Engineer: The surface this binder covers is a patch of loops, one rich in glycine, and neighbouring helices on a DUF3842 family protein. The binder is a 91-residue minibinder that lays two helices across it.

The target sequence is: MNILVIDGQGGQIGARLIAALKDQTEGHTVVAVGTNSIATQAMIKAGAARGATGENPAVVLSARADIIAGPLGIIAANALLGEITPKIAMAVSESSAEKVLIPVNRCGIQIAGAAHSSMKDDIRDAARIITALIKR

The starting binder is: SAFERFLRRFYRLLISALEEYVEENPVTTEEFLAMSDLIDESLLLMEEEGGNMEKAKKKVEEHIEEFEGSEREVLRRLFKKILRKYDKEFN

The two are predicted to dock like this:
Amino acid sequence: MNILVIDGQGGQIGARLIAALKDQTEGHTVVAVGTNSIATQAMIKAGAARGATGENPAVVLSARADIIAGPLGIIAANALLGEITPKIAMAVSESSAEKVLIPVNRCGIQIAGAAHSSMKDDIRDAARIITALIKR
Amino acid sequence: SAFERFLRRFYRLLISALEEYVEENPVTTEEFLAMSDLIDESLLLMEEEGGNMEKAKKKVEEHIEEFEGSEREVLRRLFKKILRKYDKEFN
Repeated sequence: MNILVIDGQGGQIGARLIAALKDQTEGHTVVAVGTNSIATQAMIKAGAARGATGENPAVVLSARADIIAGPLGIIAANALLGEITPKIAMAVSESSAEKVLIPVNRCGIQIAGAAHSSMKDDIRDAARIITALIKR
Repeated sequence: SAFERFLRRFYRLLISALEEYVEENPVTTEEFLAMSDLIDESLLLMEEEGGNMEKAKKKVEEHIEEFEGSEREVLRRLFKKILRKYDKEFN
């Protein structure tokens, strides 16, 4: 399976997710796309097999992915202080990939019925969901 | 909004400072990830403090002191660079 992780800003959510997937994705490919080079580099250093930076890689790779993961804002136009362009958000949302999204308070999105959980717990849960998806 | 525009300028300043730092200074993987964490934490704290640099600075400095060894020293240097760039851009 092709696992695509998209993040921006400092890339910490994406990097921590990739680190949590360590040793659980053998036989599958983890590719990182940062909205800036720092986020990409953080995700590569955390263990992504490849990285690319920018809008076009996010759009192209979203169409090829089996799983797309990252902060919830990657499906919201102009999220992450504008780094998630409308084109990125559309490509992620329209992709046939399974979306594994980590809720963060900075996205301006409230999810009704969601359990109270920490970012650390949410990242761990996202890794569990991805691992379960690749074993099917 | 004006505050959202301020945060975008601050965010770009944070990224620029880190990029400049690593172009000039070799860092380990652990040091880079700590620096990446500082970027995200600095942005979060500035947003939470409503753009109050004095309050955000104090909290960022407290965050830096949670690290040890070379990671803490790199974060101190990076934050000093961030503060200098901030003064030039916003003061």

Analyst: All the structures and binding effects we discuss are computed predictions, and none is measured.

Engineer: The first round is L7Y, where Leu7 in the binder's first helix rests on target Leu81. How does its affinity compare with the parent sequence, our best design so far?

Analyst: It is predicted to fall short. Tyr7 still touches Leu81, but binder Arg8 loses its hydrogen bond to that residue's backbone, perhaps because the ring crowds the site.

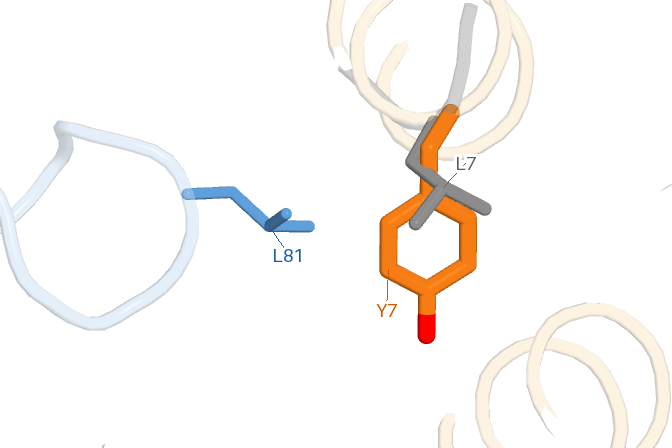
L7Y beside target Leu81, with the old side chain gray, the new one orange and target residues blue. Throughout, dashed lines are the polar contacts of just the one model drawn; the text follows the consensus of the predictions, so the two can differ.

Engineer: In the binder's second helix, Asp40 sits against target Gly10 and Gln12 and hydrogen-bonds to their backbone. Is D40R likely to hurt?

Analyst: Yes, predicted binding suffers badly, and no reliable pose emerges. A short carboxylate probably suits the loop's backbone amides, whereas arginine is long, positive and unable to accept those bonds.

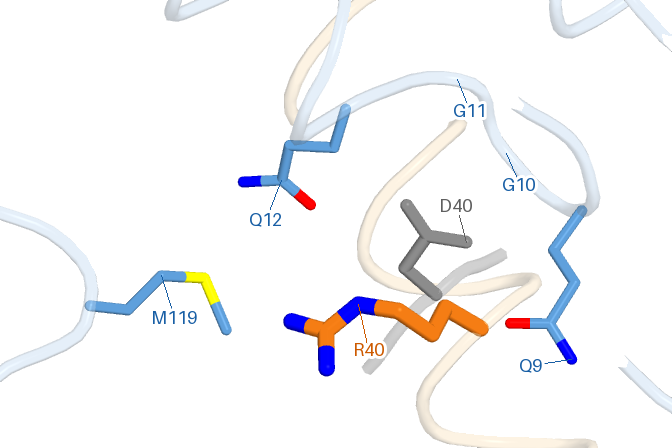
D40R with target Gln9 through Gln12 and Met119.

Engineer: Binder Leu43 lies against target Gln9 and Leu81. With L43V, does the binder hold on any differently?

Analyst: Yes, it is expected to lose hold. Val43 only grazes Leu81, while binder Leu33 and Asp40 each lose a contact with target Gln12. Valine may be too short to fill this space.

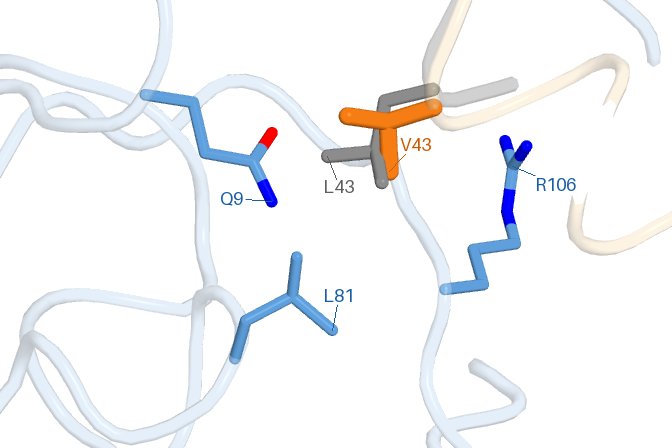
L43V with target Gln9, Leu81 and Arg106.

Engineer: How does D40H compare, again replacing the aspartate that bonds to target Gly10 and Gln12?

Analyst: Its computed binding falls far below the parent sequence, with no dependable pose. Two different replacements now suggest that the loop needs aspartate's compact shape, its charge, or both.

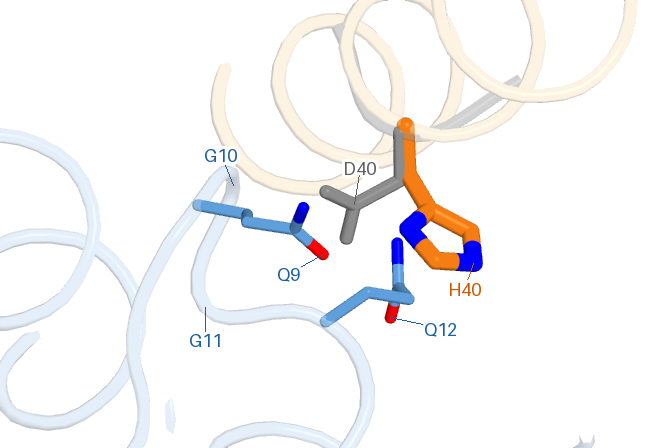
D40H with target Gln9 through Gln12.

Engineer: Asn52 sits in a binder loop, without lasting target contact. Would N52D harm the interaction?

Analyst: No, it is predicted to stay about the same. Asp52 doesn't engage the target either, which probably explains that. The parent sequence keeps Asn52.

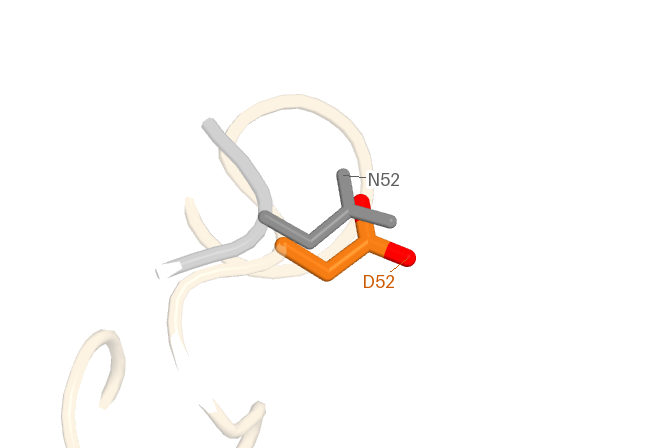
N52D, with no target residue near enough to draw.

Engineer: Thr29, in the binder's second helix, leans on target Lys45. Does swapping in T29D change the grip?

Analyst: Yes, the modelled binder holds on better. Asp29 keeps the packing and adds a salt bridge to Lys45, so charge pairing is the likely reason. T29D joins the parent sequence.

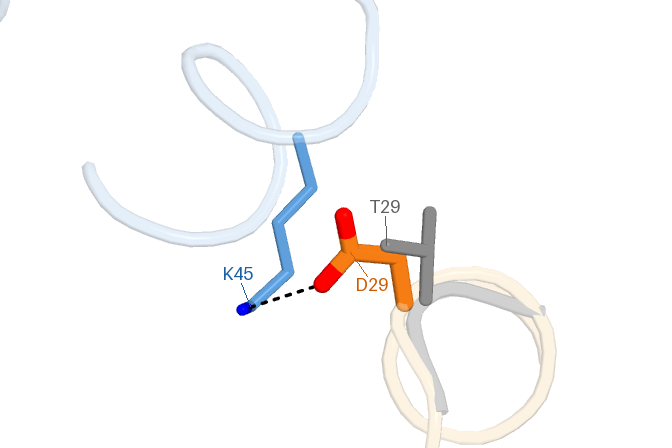
T29D beside target Lys45.

Engineer: Binder Ser36 hydrogen-bonds to target Gln12 and the backbone of Gly10. Where does S36N stand against the parent sequence?

Analyst: Far behind in predicted affinity. Asn36 gives up both bonds and rests on target Ala42. Despite new contacts nearby, binder Leu18, Glu19 and Phe32 all come off target Ile38. The larger side chain may wedge the surfaces apart.

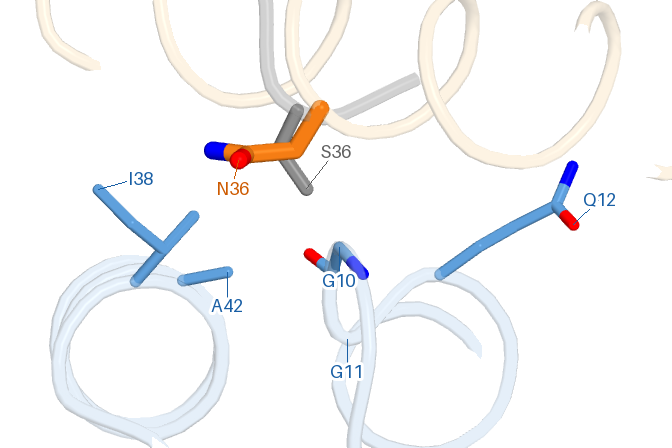
S36N with target Gly10, Gln12, Ile38 and Ala42.

Engineer: Binder Asp29 now packs against target Lys45 and forms that salt bridge. Is D29E likely to do damage?

Analyst: Yes, the predicted loss is large. Glu29 touches Lys45 without the salt bridge, and binder Ser36 loses its hydrogen bond to target Gln12. The charge is unchanged, so the extra methylene presumably misplaces the carboxylate.

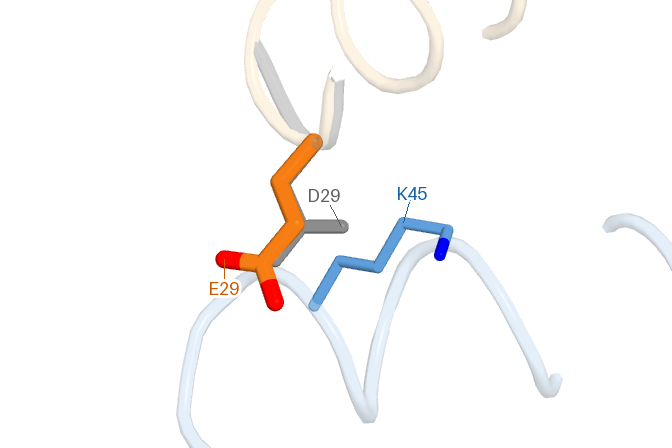
D29E beside target Lys45.

Engineer: Tyr11, in the binder's first helix, contacts target Gln9, Leu81 and Glu83, with hydrogen bonds to Asn36 and Glu83. Does Y11M alter the hold?

Analyst: Yes, it is expected to strengthen it. Met11 keeps the packing without those bonds, and binder Glu19 picks up a hydrogen bond to target Ser37. A flexible nonpolar chain may settle here more easily than a rigid ring. Y11M carries forward.

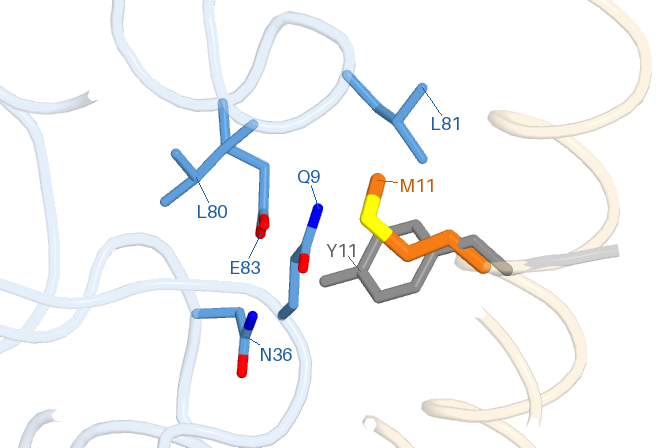
Y11M with target Gln9, Asn36, Leu81 and Glu83.

Engineer: This round combines L18F, F32W and S36T. Binder Leu18 touches target Ile38, binder Phe32 covers target Ile38, Gln41, Ala42 and Lys45, and binder Ser36 bonds to target Gly10 and Gln12. How does the variant compare?

Analyst: It is predicted to fall far short. Phe18 stays on Ile38, but Trp32 leaves it, and Thr36 presses on Gly10 and Ala42 without the backbone bond. Binder Glu19 also loses its bond to target Ser37. Added bulk may spoil the fit, though no single substitution can be blamed.

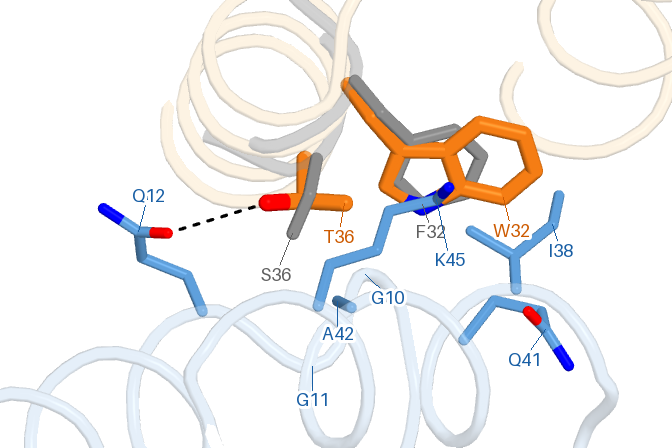
F32W and S36T with target Gly10, Gln12, Ile38, Ala42 and Lys45.

Engineer: Would L7F, L18K and S36A together hurt? Binder Leu7 and Leu18 meet target Leu81 and Ile38 respectively, and binder Ser36 bonds to the glycine-rich loop.

Analyst: Yes, severely, according to the prediction, and the binder finds no trustworthy placement. A charge beside nonpolar Ile38 or the missing serine hydroxyl could contribute, but the effects can't be separated.

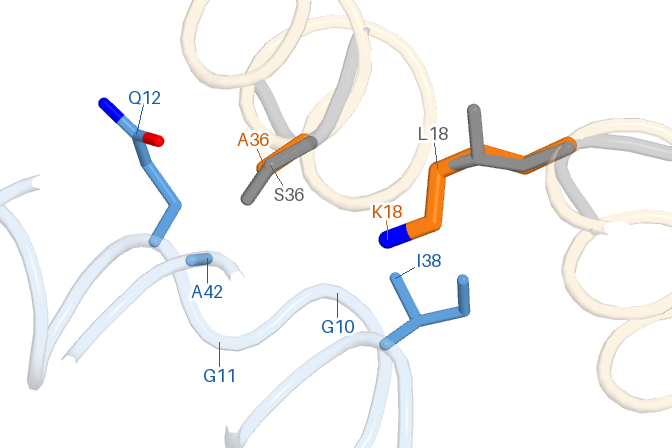
S36A and L18K laid onto the earlier design's pose, with target Gly10, Gln12, Ile38 and Ala42.

Engineer: Binder Asp29 pairs with target Lys45, binder Asp37 touches target Gln12 and pairs with Arg16, and binder Leu43 meets target Gln9 and Leu81. Is the hold different with D29E, D37E and L43G?

Analyst: Yes, the computed hold is much weaker. Both glutamates keep their packing but lack the salt bridges, Gly43 makes no lasting contact, and binder Ser36 loses its bond to target Gly10. D29E is very costly alone, so it probably accounts for at least part of this.

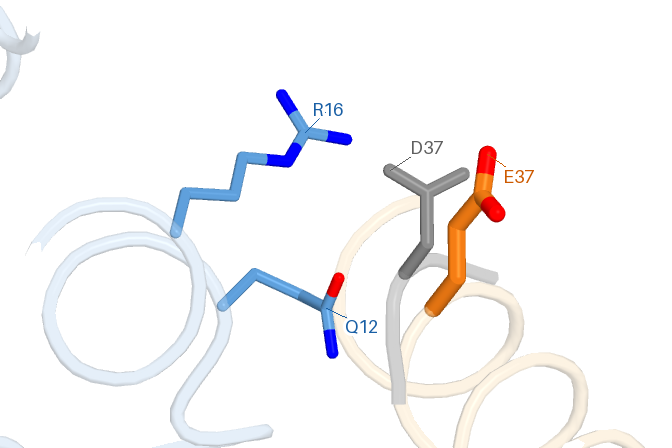
D37E with target Gln12 and Arg16.

Engineer: How does a round with M11Y, L18R and L33W compare? Binder Met11 lies on target Gln9, Leu81 and Glu83, binder Leu18 on target Ile38, and binder Leu33 on target Ala42, Lys45 and Ala46.

Analyst: Its predicted affinity is far lower, and the binder shifts position. Tyr11 misses Glu83, Arg18 loses contact, and Trp33 spreads over target Ile38, Gln41, Ala42 and Lys45. New salt bridges form, but binder Leu7 and Ile15 leave their nonpolar partners, which may matter more. The cause can't be pinned on one substitution.

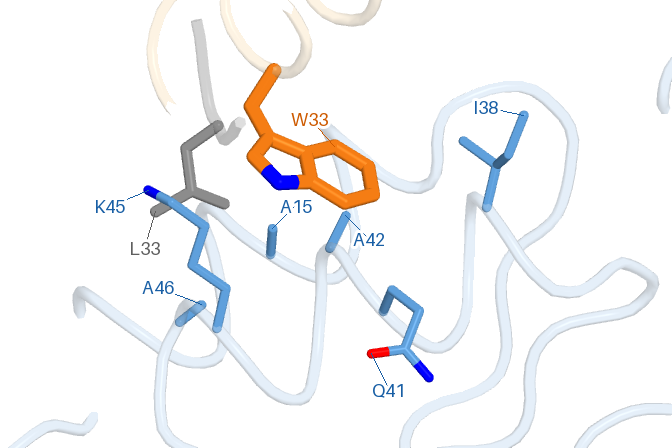
L33W with target Ile38, Gln41, Ala42, Lys45 and Ala46.

Engineer: Are L18A, Y21F and L43I together likely to hurt? Binder Leu18 touches target Ile38, Tyr21 on the same binder helix has no stable contact, and binder Leu43 meets target Gln9 and Leu81.

Analyst: No, they are actually predicted to help, and all three enter the parent sequence. Ala18 still reaches Ile38, Phe21 stays out of contact, and Ile43 keeps only Gln9. Binder Ile15 gains target Asn36, while binder Ser36 and Asp37 form new hydrogen bonds to target Gln12. The helices may seat more closely, but the credit belongs to the set.

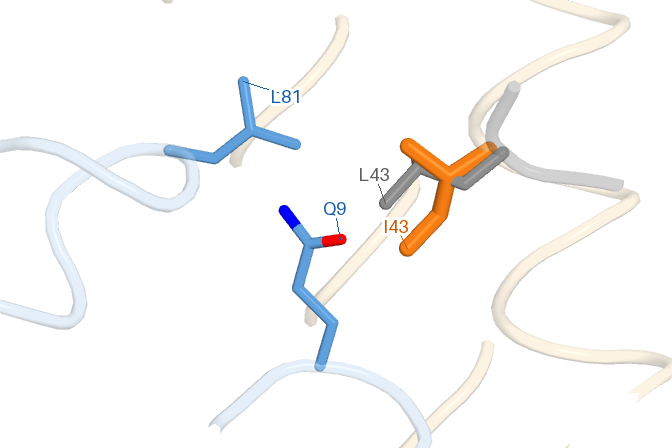
L43I with target Gln9 and Leu81.

Engineer: Binder Asp37 now rests on target Gln12 and hydrogen-bonds to it. Does D37H hold on any differently?

Analyst: Not really, the modelled hold is about as before. His37 makes the same contacts, suggesting that negative charge is dispensable here. Asp37 stays.

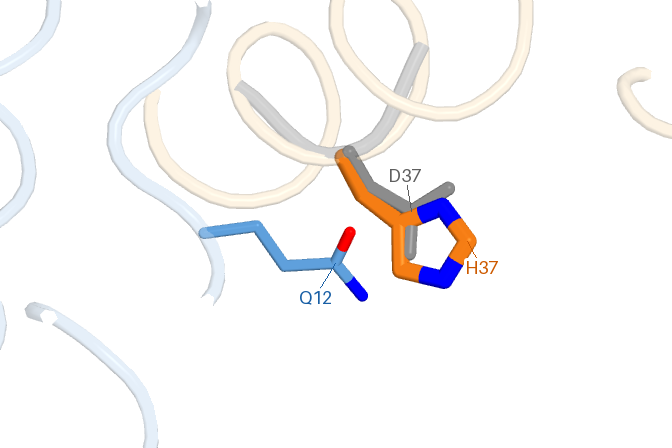
D37H beside target Gln12.

Engineer: And how does D37E alone compare, replacing that same partner of target Gln12?

Analyst: It closely matches the parent sequence in predicted affinity and isn't kept. Glu37 still touches Gln12 but exchanges the hydrogen bond for a salt bridge to target Arg16, apparently an even trade.

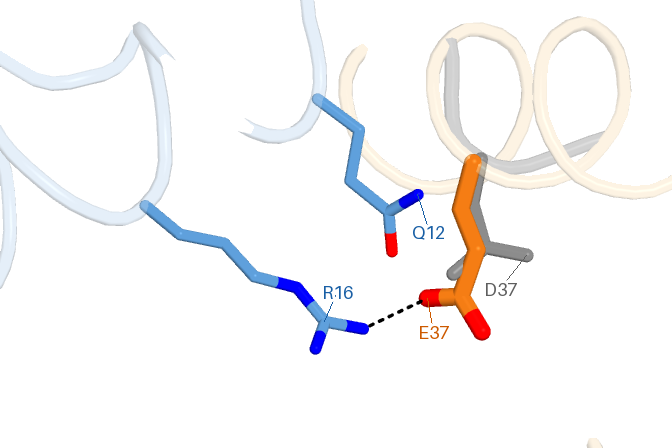
D37E beside target Gln12 and Arg16.

Engineer: Leu38, in the binder's second helix, has no persistent target contact. Would L38F weaken binding?

Analyst: No, it is expected to stay about level, probably because Phe38 also lies outside the interface. Leu38 is retained.

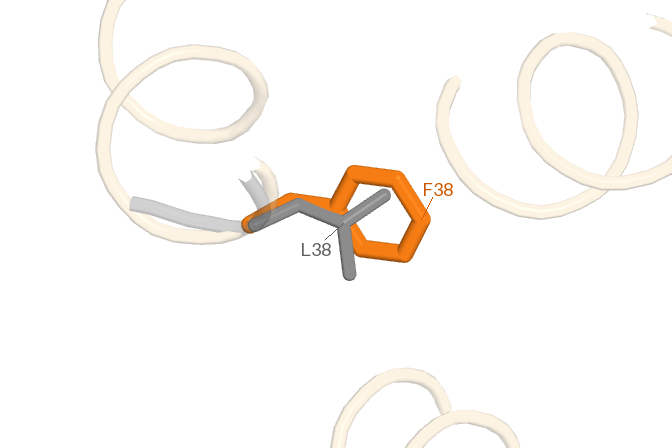
L38F, with no target residue close enough to show.

Engineer: Which design comes out best overall?

Analyst: The one carrying Y11M, L18A, Y21F, T29D and L43I, which is predicted to bind far better than the start, with a confidently modelled interface. Its sequence is: SAFERFLRRFMRLLISAAEEFVEENPVTDEEFLAMSDLIDESILLMEEEGGNMEKAKKKVEEHIEEFEGSEREVLRRLFKKILRKYDKEFN

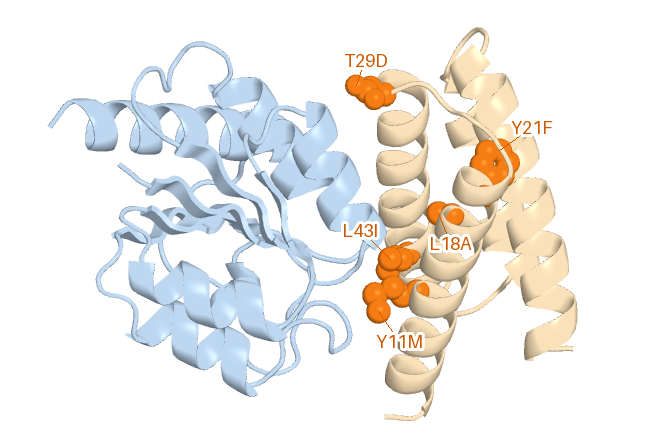
The whole final complex, with the target pale blue, the binder pale orange and side chains that differ from the start as orange spheres.

Engineer: So what does this target want from a binder?

Analyst: The predictions favor short polar side chains at three binder positions: Asp40 and Ser36 bonding to the backbone of target Gly10 and Gln12, and Asp29 pairing with target Lys45.

Around them, they favor nonpolar packing of modest size. Binder Leu7 and Met11 cover target Leu81, and binder Ile43 meets target Gln9. Binder Ile15, Ala18 and Phe32 gather around target Ile38, although Ala18 and Ile43 are supported only as part of a set with Phe21. Binder Arg8 and Glu19 add hydrogen bonds to target Leu81 and Ser37. Binder positions 37, 38 and 52 tolerate the substitutions tried.

The predictions argue against arginine or histidine at binder position 40, asparagine at 36, tyrosine at 7 and valine at 43, and against combinations that put bulk or positive charge near target Ile38. Even glutamate at 29 fares poorly, so a matching charge appears to need the matching reach as well.